The target is a protein from Pseudotabrizicola that contains a C-terminal domain of the kind found in DnaA, the bacterial initiator of chromosome replication.

Target sequence: MRLPPSMKETRPAQEVIDAFLSLRQASADLIITSRISIRPVVRVRHELMWLLRDLTHLTLSGIGQLVGGRDETTVRYGIDQVSDRIAQDDGYRREVQYLRRSILTGASSGMMPDLCLTAVRSVLANGDLSDAEARKAALQLTEARHG

The starting design was a 68-residue helical minibinder: DDLEELARLSDADFAALRHHFGPVTIAFARELIRLYRHHRRHHHRPFPIDPDERRAVRRILRVYRALQ

Predicted structure:
């Protein structure tokens, strides 16, 4: 859902990029610079495009320029792929909303260190844990960091 | 051949590499191996790998070899 521009929660584009790459434990070289078209890379690149559209006032062309000089047709396709998946997969929708809130909260607060976010992201990406175990482990990491 | 070497890595090797590379890089490597094996079974031509993919594979293998 998109708010009118005057009511939209936004962050500077570079903050969105940096926070997103930290949360996904992905490099700018792999996601932004490279032309790798293999599915795991492309899906993450499309997520970045979607988040830039949702969290900034950038045009599709502006997003493309920041994401490796890609044209707006590529950006539109990527955003649509993420939007379609969000609509079809409630678990994925919640994951994307978690990323979105994390970027907004971390960028605005400045209180959550990159090491803490990296550890939480690693736990959430661990395919060997159930959802409940992953949430518990992530919460313990944030508590230890602050405690 | 770098791709053949990459394709021989075990799950334990990838777990060790996870200490040095993020999950997206590991997922990339595993998917590239899957595509390579499929291509090898179904085609007689060399596997088409672009320069960025080749560079990423070399980076991964450099760390892997250092761990041996």

The site ran from about R24 to V44 of the target, a stretch of helices and loops with exposed hydrophobic side chains, including L30, I36, I38, P40 and V41, beside the acidic D29. The binder faced it with helices 3 and 4. All structures and outcomes here came from computation, and none was measured in an experiment.

## Mutant 1: F28V/R59Q

F28V/R59Q was predicted to bind far worse than the starting design. Binder F28 had spanned target I36, I38 and V41, while binder R59 formed a salt bridge with target D29. Valine has much less reach and glutamine has no charge, so either could have contributed to the lack of a reliable modelled complex.

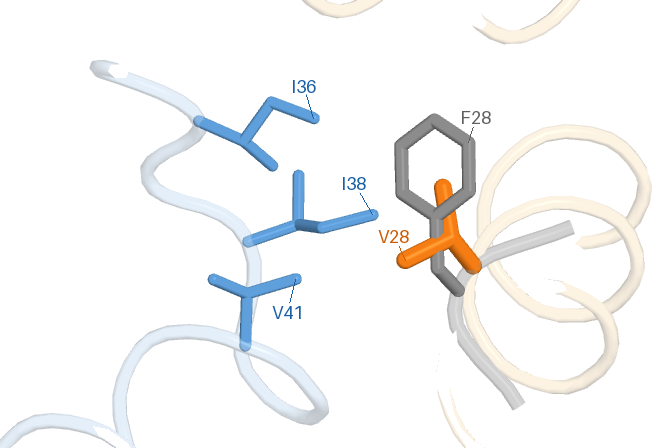
F28V beside target I36, I38 and V41, with the old side chain gray, the new one orange and target residues blue. Throughout, dashed lines are the polar contacts of just the one model drawn; the text goes by what most predictions agree on, which may be fewer bonds.

## Mutant 2: V24I/L32E

The pair V24I/L32E was expected to hurt badly, and gave no dependable pose. Binder V24 had nestled among target A26, L30, V41 and V44, where an extra carbon may not fit. L32E put a charge where leucine had touched the target's nonpolar I38.

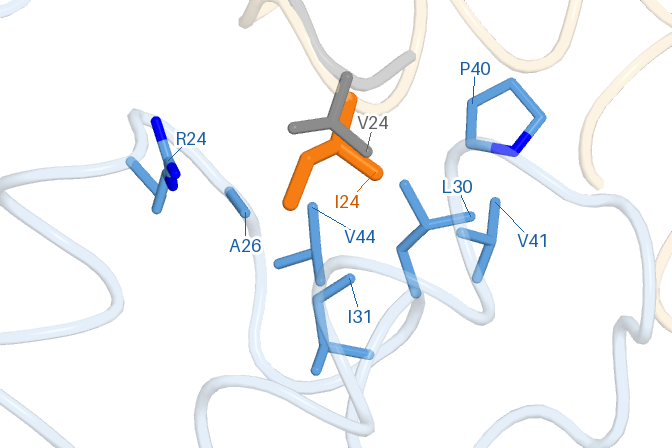
V24I among target A26, L30, V41 and V44.

## Mutant 3: E31Y/D52E

With E31Y/D52E, predicted binding was much worse and the binder's placement became uncertain. Binder E31 had lain against target I38 and P40. Binder D52 had touched target S34 and I36 and hydrogen-bonded to the backbone of target R35. Such bonds depend on distance, so even the slightly longer glutamate may have been unsuitable.

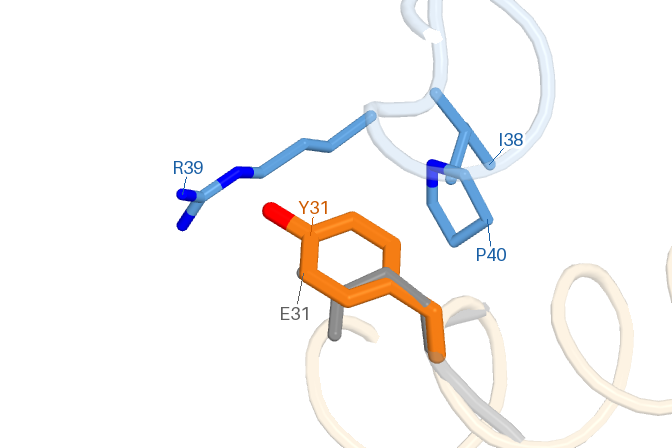
E31Y near target I38, R39 and P40.

## Mutant 4: A27K/F28L

A27K/F28L was also predicted to bind far worse, with no trustworthy complex. A long, charged lysine replaced the small alanine against target P40, and leucine replaced the ring covering target I36, I38 and V41. Crowding at one position or poorer coverage at the other could explain it. The starting design remained the best design so far.

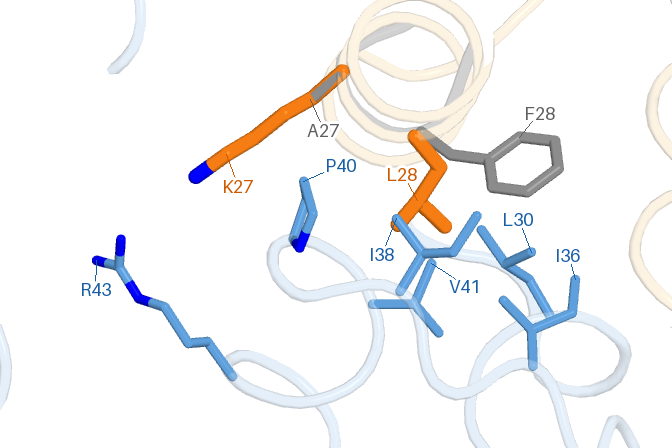
A27K and F28L near target I36, I38, P40 and V41.

## Mutant 5: T25M/R59K

T25M/R59K was predicted to bind better and became the best design so far. Binder T25 had only grazed target L30, whereas the longer, nonpolar methionine settled against it. Binder K59 kept the salt bridge to target D29. Binder V24 lost its packing with target V41, and binder L32 and L35 loosened from target I38. The new methionine contact plausibly outweighed these losses, though it was not tested alone.

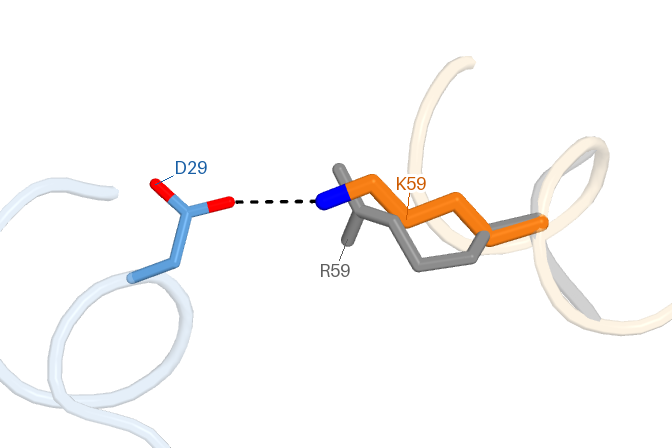
R59K beside target D29.

## Mutant 6: A27V/K59V

Adding A27V/K59V was expected to hurt greatly, and left the pose unresolved. Valine brought branching to the binder's contact with target P40, and at position 59 it removed the salt bridge to target D29. It also favors helices less than either residue it replaced.

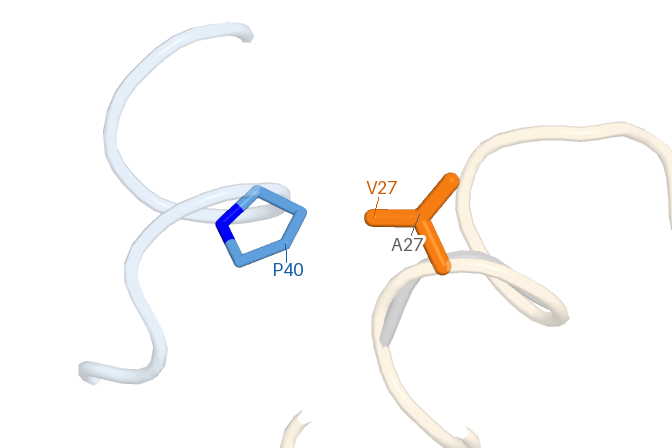
A27V next to target P40.

## Mutant 7: E31R/E53P

E31R/E53P was predicted to bind much worse, without a credible complex. In the best design so far, binder E31 touched target I38 and P40 and paired with target R39, which an arginine would tend to repel. Proline replaced a residue lying against target I36 and I38, and may have distorted helix 4.

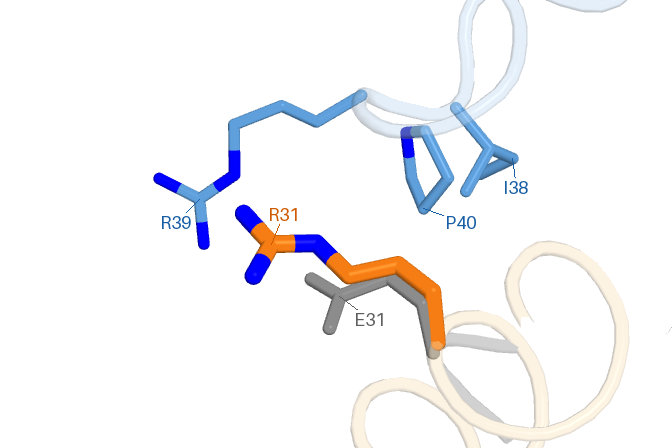
E31R with target I38, R39 and P40.

## Mutant 8: R34W/A56L

Predicted binding was far worse for R34W/A56L, which found no secure placement. Binder R34 had sat near the like-charged target R39, and binder A56 only brushed target I36. Removing a repulsion and extending a contact sounds useful, but the bulkier replacements may not have fitted.

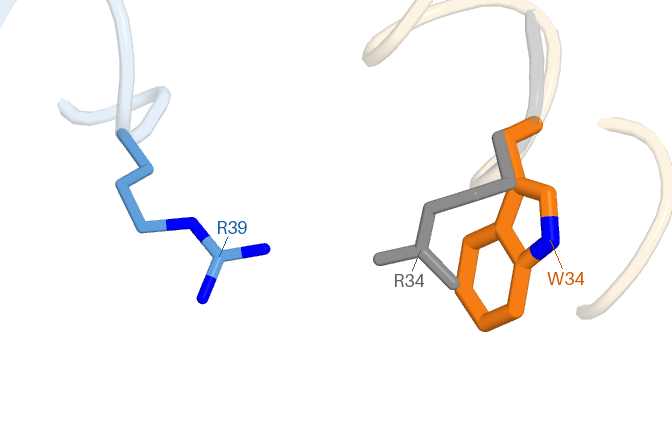
R34W near target R39.

## Mutant 9: V24F/M25I

V24F/M25I was expected to do substantial harm, and the pose was unreliable. Phenylalanine may have overfilled the space binder V24 occupied among target A26, L30 and V44. The branched isoleucine may also have lacked methionine's reach toward target L30.

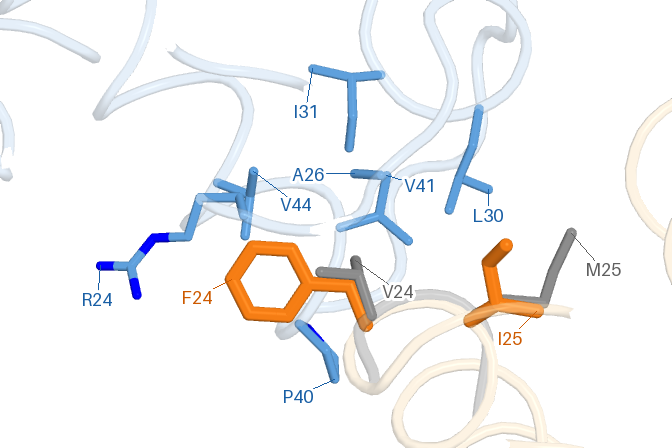
V24F and M25I near target A26, L30, V41 and V44.

## Mutant 10: M25F/D52I

The M25F/D52I mutant was predicted to bind far worse and could not be placed convincingly. A rigid ring replaced the flexible side chain against target L30. Isoleucine, meanwhile, could not reproduce an aspartate side chain's hydrogen bond to the backbone of target R35.

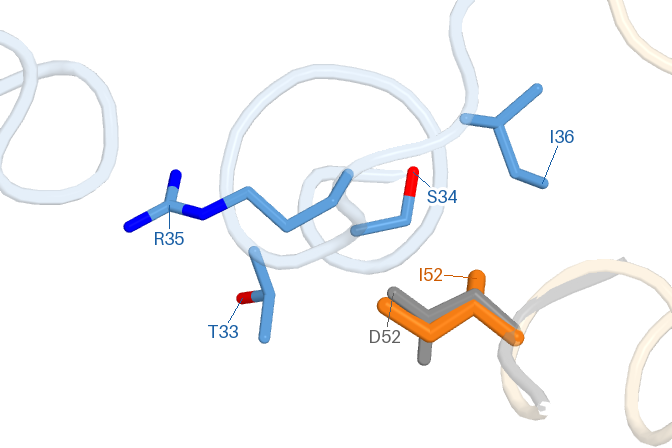
D52I beside target S34, R35 and I36.

## Mutant 11: A27M/R34Y

A27M/R34Y was expected to hurt severely, again with no clear pose. Tyrosine removed the binder's positive charge near target R39, but methionine enlarged the residue against target P40. All three larger residues tried at position 27 accompanied poor predictions, suggesting limited room, although each came with another mutation.

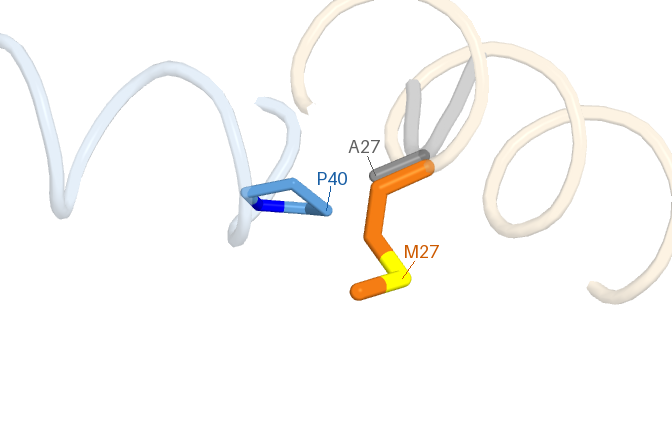
A27M against target P40.

## Mutant 12: L32F/R34E

L32F/R34E was predicted to bind worse. Binder F32 made fuller contact with target I38 than leucine had, while E34 removed the like-charge pairing with target R39 but found no lasting partner. The binder shifted and its E53 lost contact with target I36, so the local gain may have cost fit elsewhere.

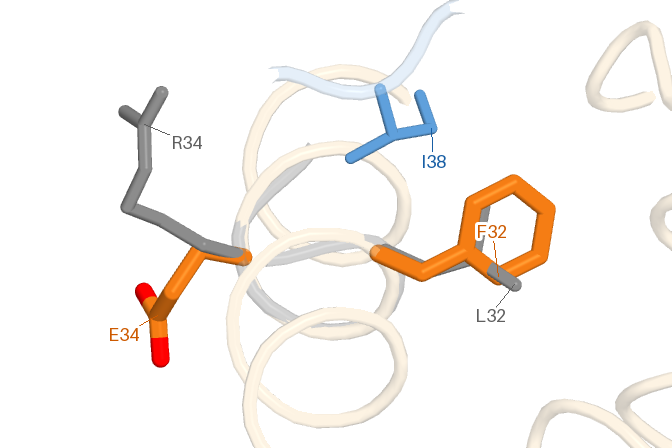
L32F and R34E, with target I38.

## Mutant 13: G22S/V57I

For G22S/V57I, the prediction was much worse binding. Serine in the binder's loop touched target Q25 more fully than glycine had and hydrogen-bonded to target D128. Neither residue at position 57 made a persistent target contact. The pose moved, and binder V24 regained target V41. These added contacts did not explain the decline.

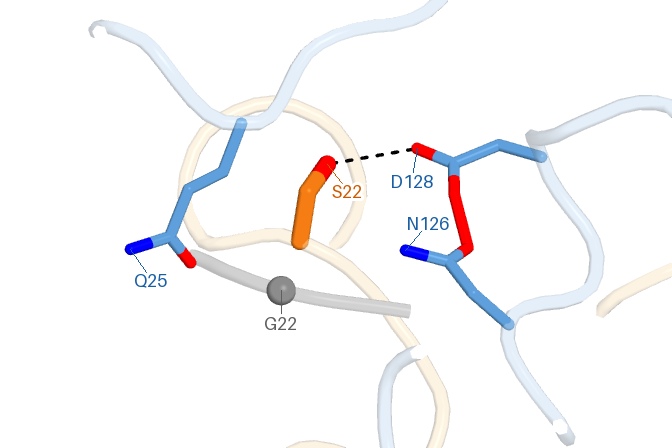
G22S near target Q25, N126 and D128.

## Mutant 14: L35F/A56L

L35F/A56L was expected to hurt considerably, and yielded no well-defined complex. Binder L35 and A56 had made only glancing contacts with target I38 and I36, respectively. Larger hydrophobic residues may have obstructed these edges of the interface. T25M/R59K remained the best design so far.

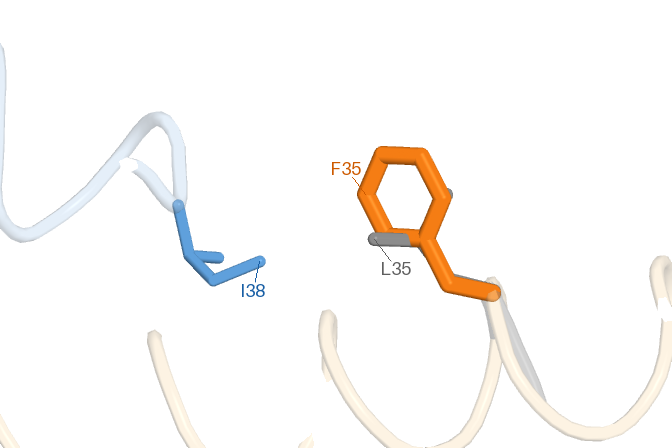
L35F beside target I38.

## Mutant 15: F21L/K59E

F21L/K59E was predicted to bind better, and both mutations were carried forward. Binder L21 skimmed target Q25 just as phenylalanine had. Binder E59 gave up the salt bridge to target D29 without gaining another contact, and the pose shifted. The contacts did not account for the improvement, but a positive charge at position 59 was evidently dispensable in this setting.

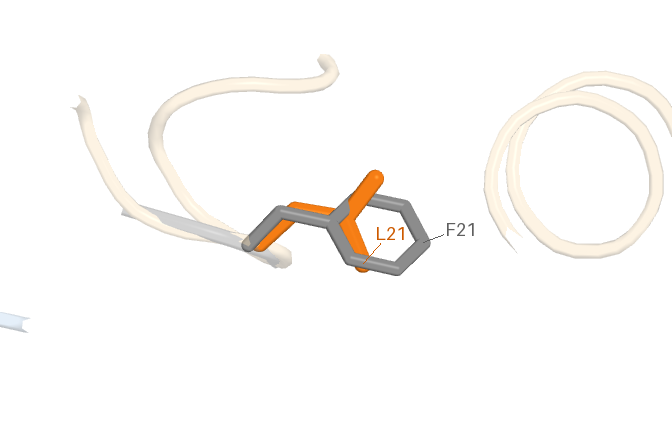
F21L, with no target residue close enough to be drawn.

## Mutant 16: L21F/M25L

L21F/M25L was predicted to bind far worse than the new best design so far. The restored phenylalanine still only grazed target Q25, and leucine, like methionine, rested against target L30. The pose shifted, but these similar contacts left the cause unclear.

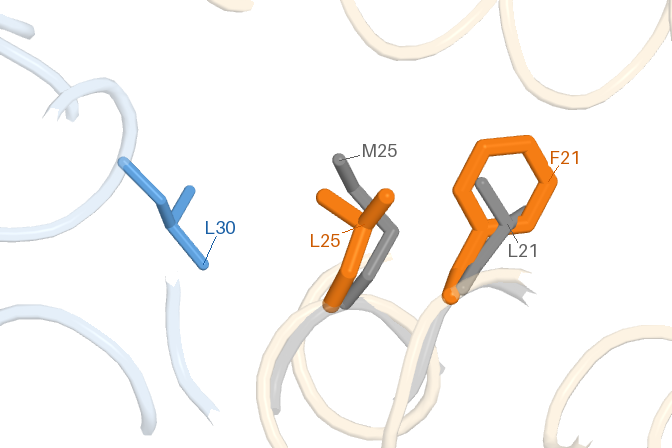
L21F and M25L, with target L30.

## Mutant 17: L35Q/A56Q

L35Q/A56Q was expected to help and became the best design so far. Binder Q35 kept only a light touch on target I38. Where binder A56 had brushed target I36, glutamine hydrogen-bonded to target D29 and lay against target L30, although binder E53 lost target I38. Q56 was the likelier contributor, since its polar tip and nonpolar stem suit an acid beside a leucine.

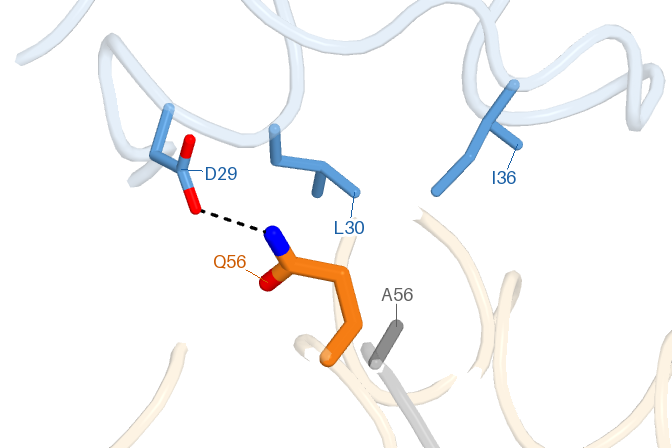
A56Q with target D29, L30 and I36.

## Mutant 18: F28S/R55N

Introducing F28S/R55N was predicted to make binding much worse, and no dependable pose emerged. Serine removed the ring covering target I36, I38 and V41. Binder R55 by now formed a salt bridge with target D29, which neutral asparagine could not preserve. Either loss could have been costly.

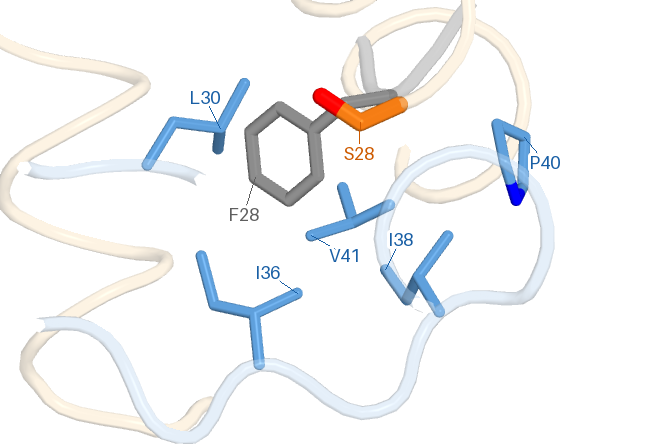
F28S near target I36, I38 and V41.

## Mutant 19: V24A/Q56F

V24A/Q56F was expected to hurt a great deal, leaving the complex uncertain. Alanine probably underfilled the space among target A26, L30 and V44, while phenylalanine could not make binder Q56's hydrogen bond to target D29.

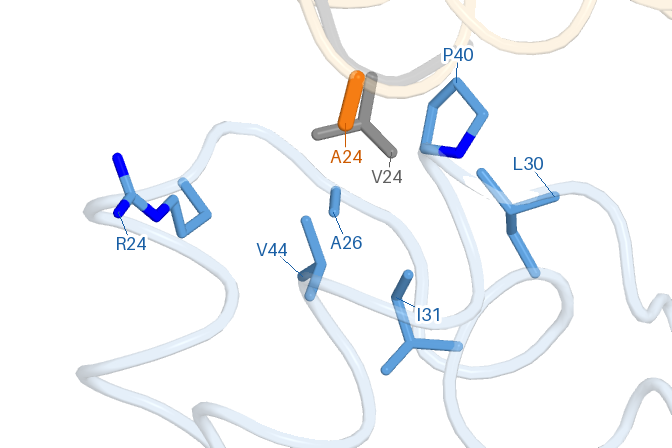
V24A among target A26, L30 and V44.

## The final design

The best design overall was mutant 17, which differed from the start by F21L/T25M/L35Q/A56Q/R59E. It was predicted to bind far better than the starting design, with a confidently modelled interface.

Final sequence: DDLEELARLSDADFAALRHHLGPVMIAFARELIRQYRHHRRHHHRPFPIDPDERRQVREILRVYRALQ

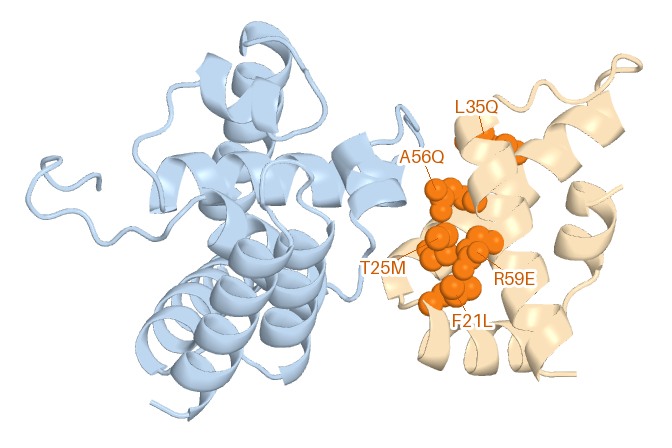
The final complex, with the target pale blue, the binder pale orange and side chains that differ from the start as orange spheres.

## What this target wants from a binder

The predictions favored a closely fitted hydrophobic center on binder helix 3. This meant a medium-sized valine at 24 against target A26, L30 and V44, a flexible methionine at 25 against target L30, a small alanine at 27 against target P40, and an aromatic phenylalanine at 28 across target I36, I38 and V41. Around them, binder P23 met target Q25, and binder E31 and L32 met target I38.

On helix 4, the predictions favored polar side chains of suitable reach. Binder D52 bonded to the backbone of target R35, and binder E53 lay against target I36. Target D29 was served by a positive arginine at 55 and a hydrogen-bonding glutamine at 56, with no salt bridge needed from position 59.

The predictions argued against resizing binder residue 24, enlarging 27, shrinking 28, replacing M25 or D52, or putting leucine or phenylalanine at 56. Because every mutant carried two mutations, these preferences remain inferences from pairs, and added bulk or extra contacts alone did not ensure better predicted binding.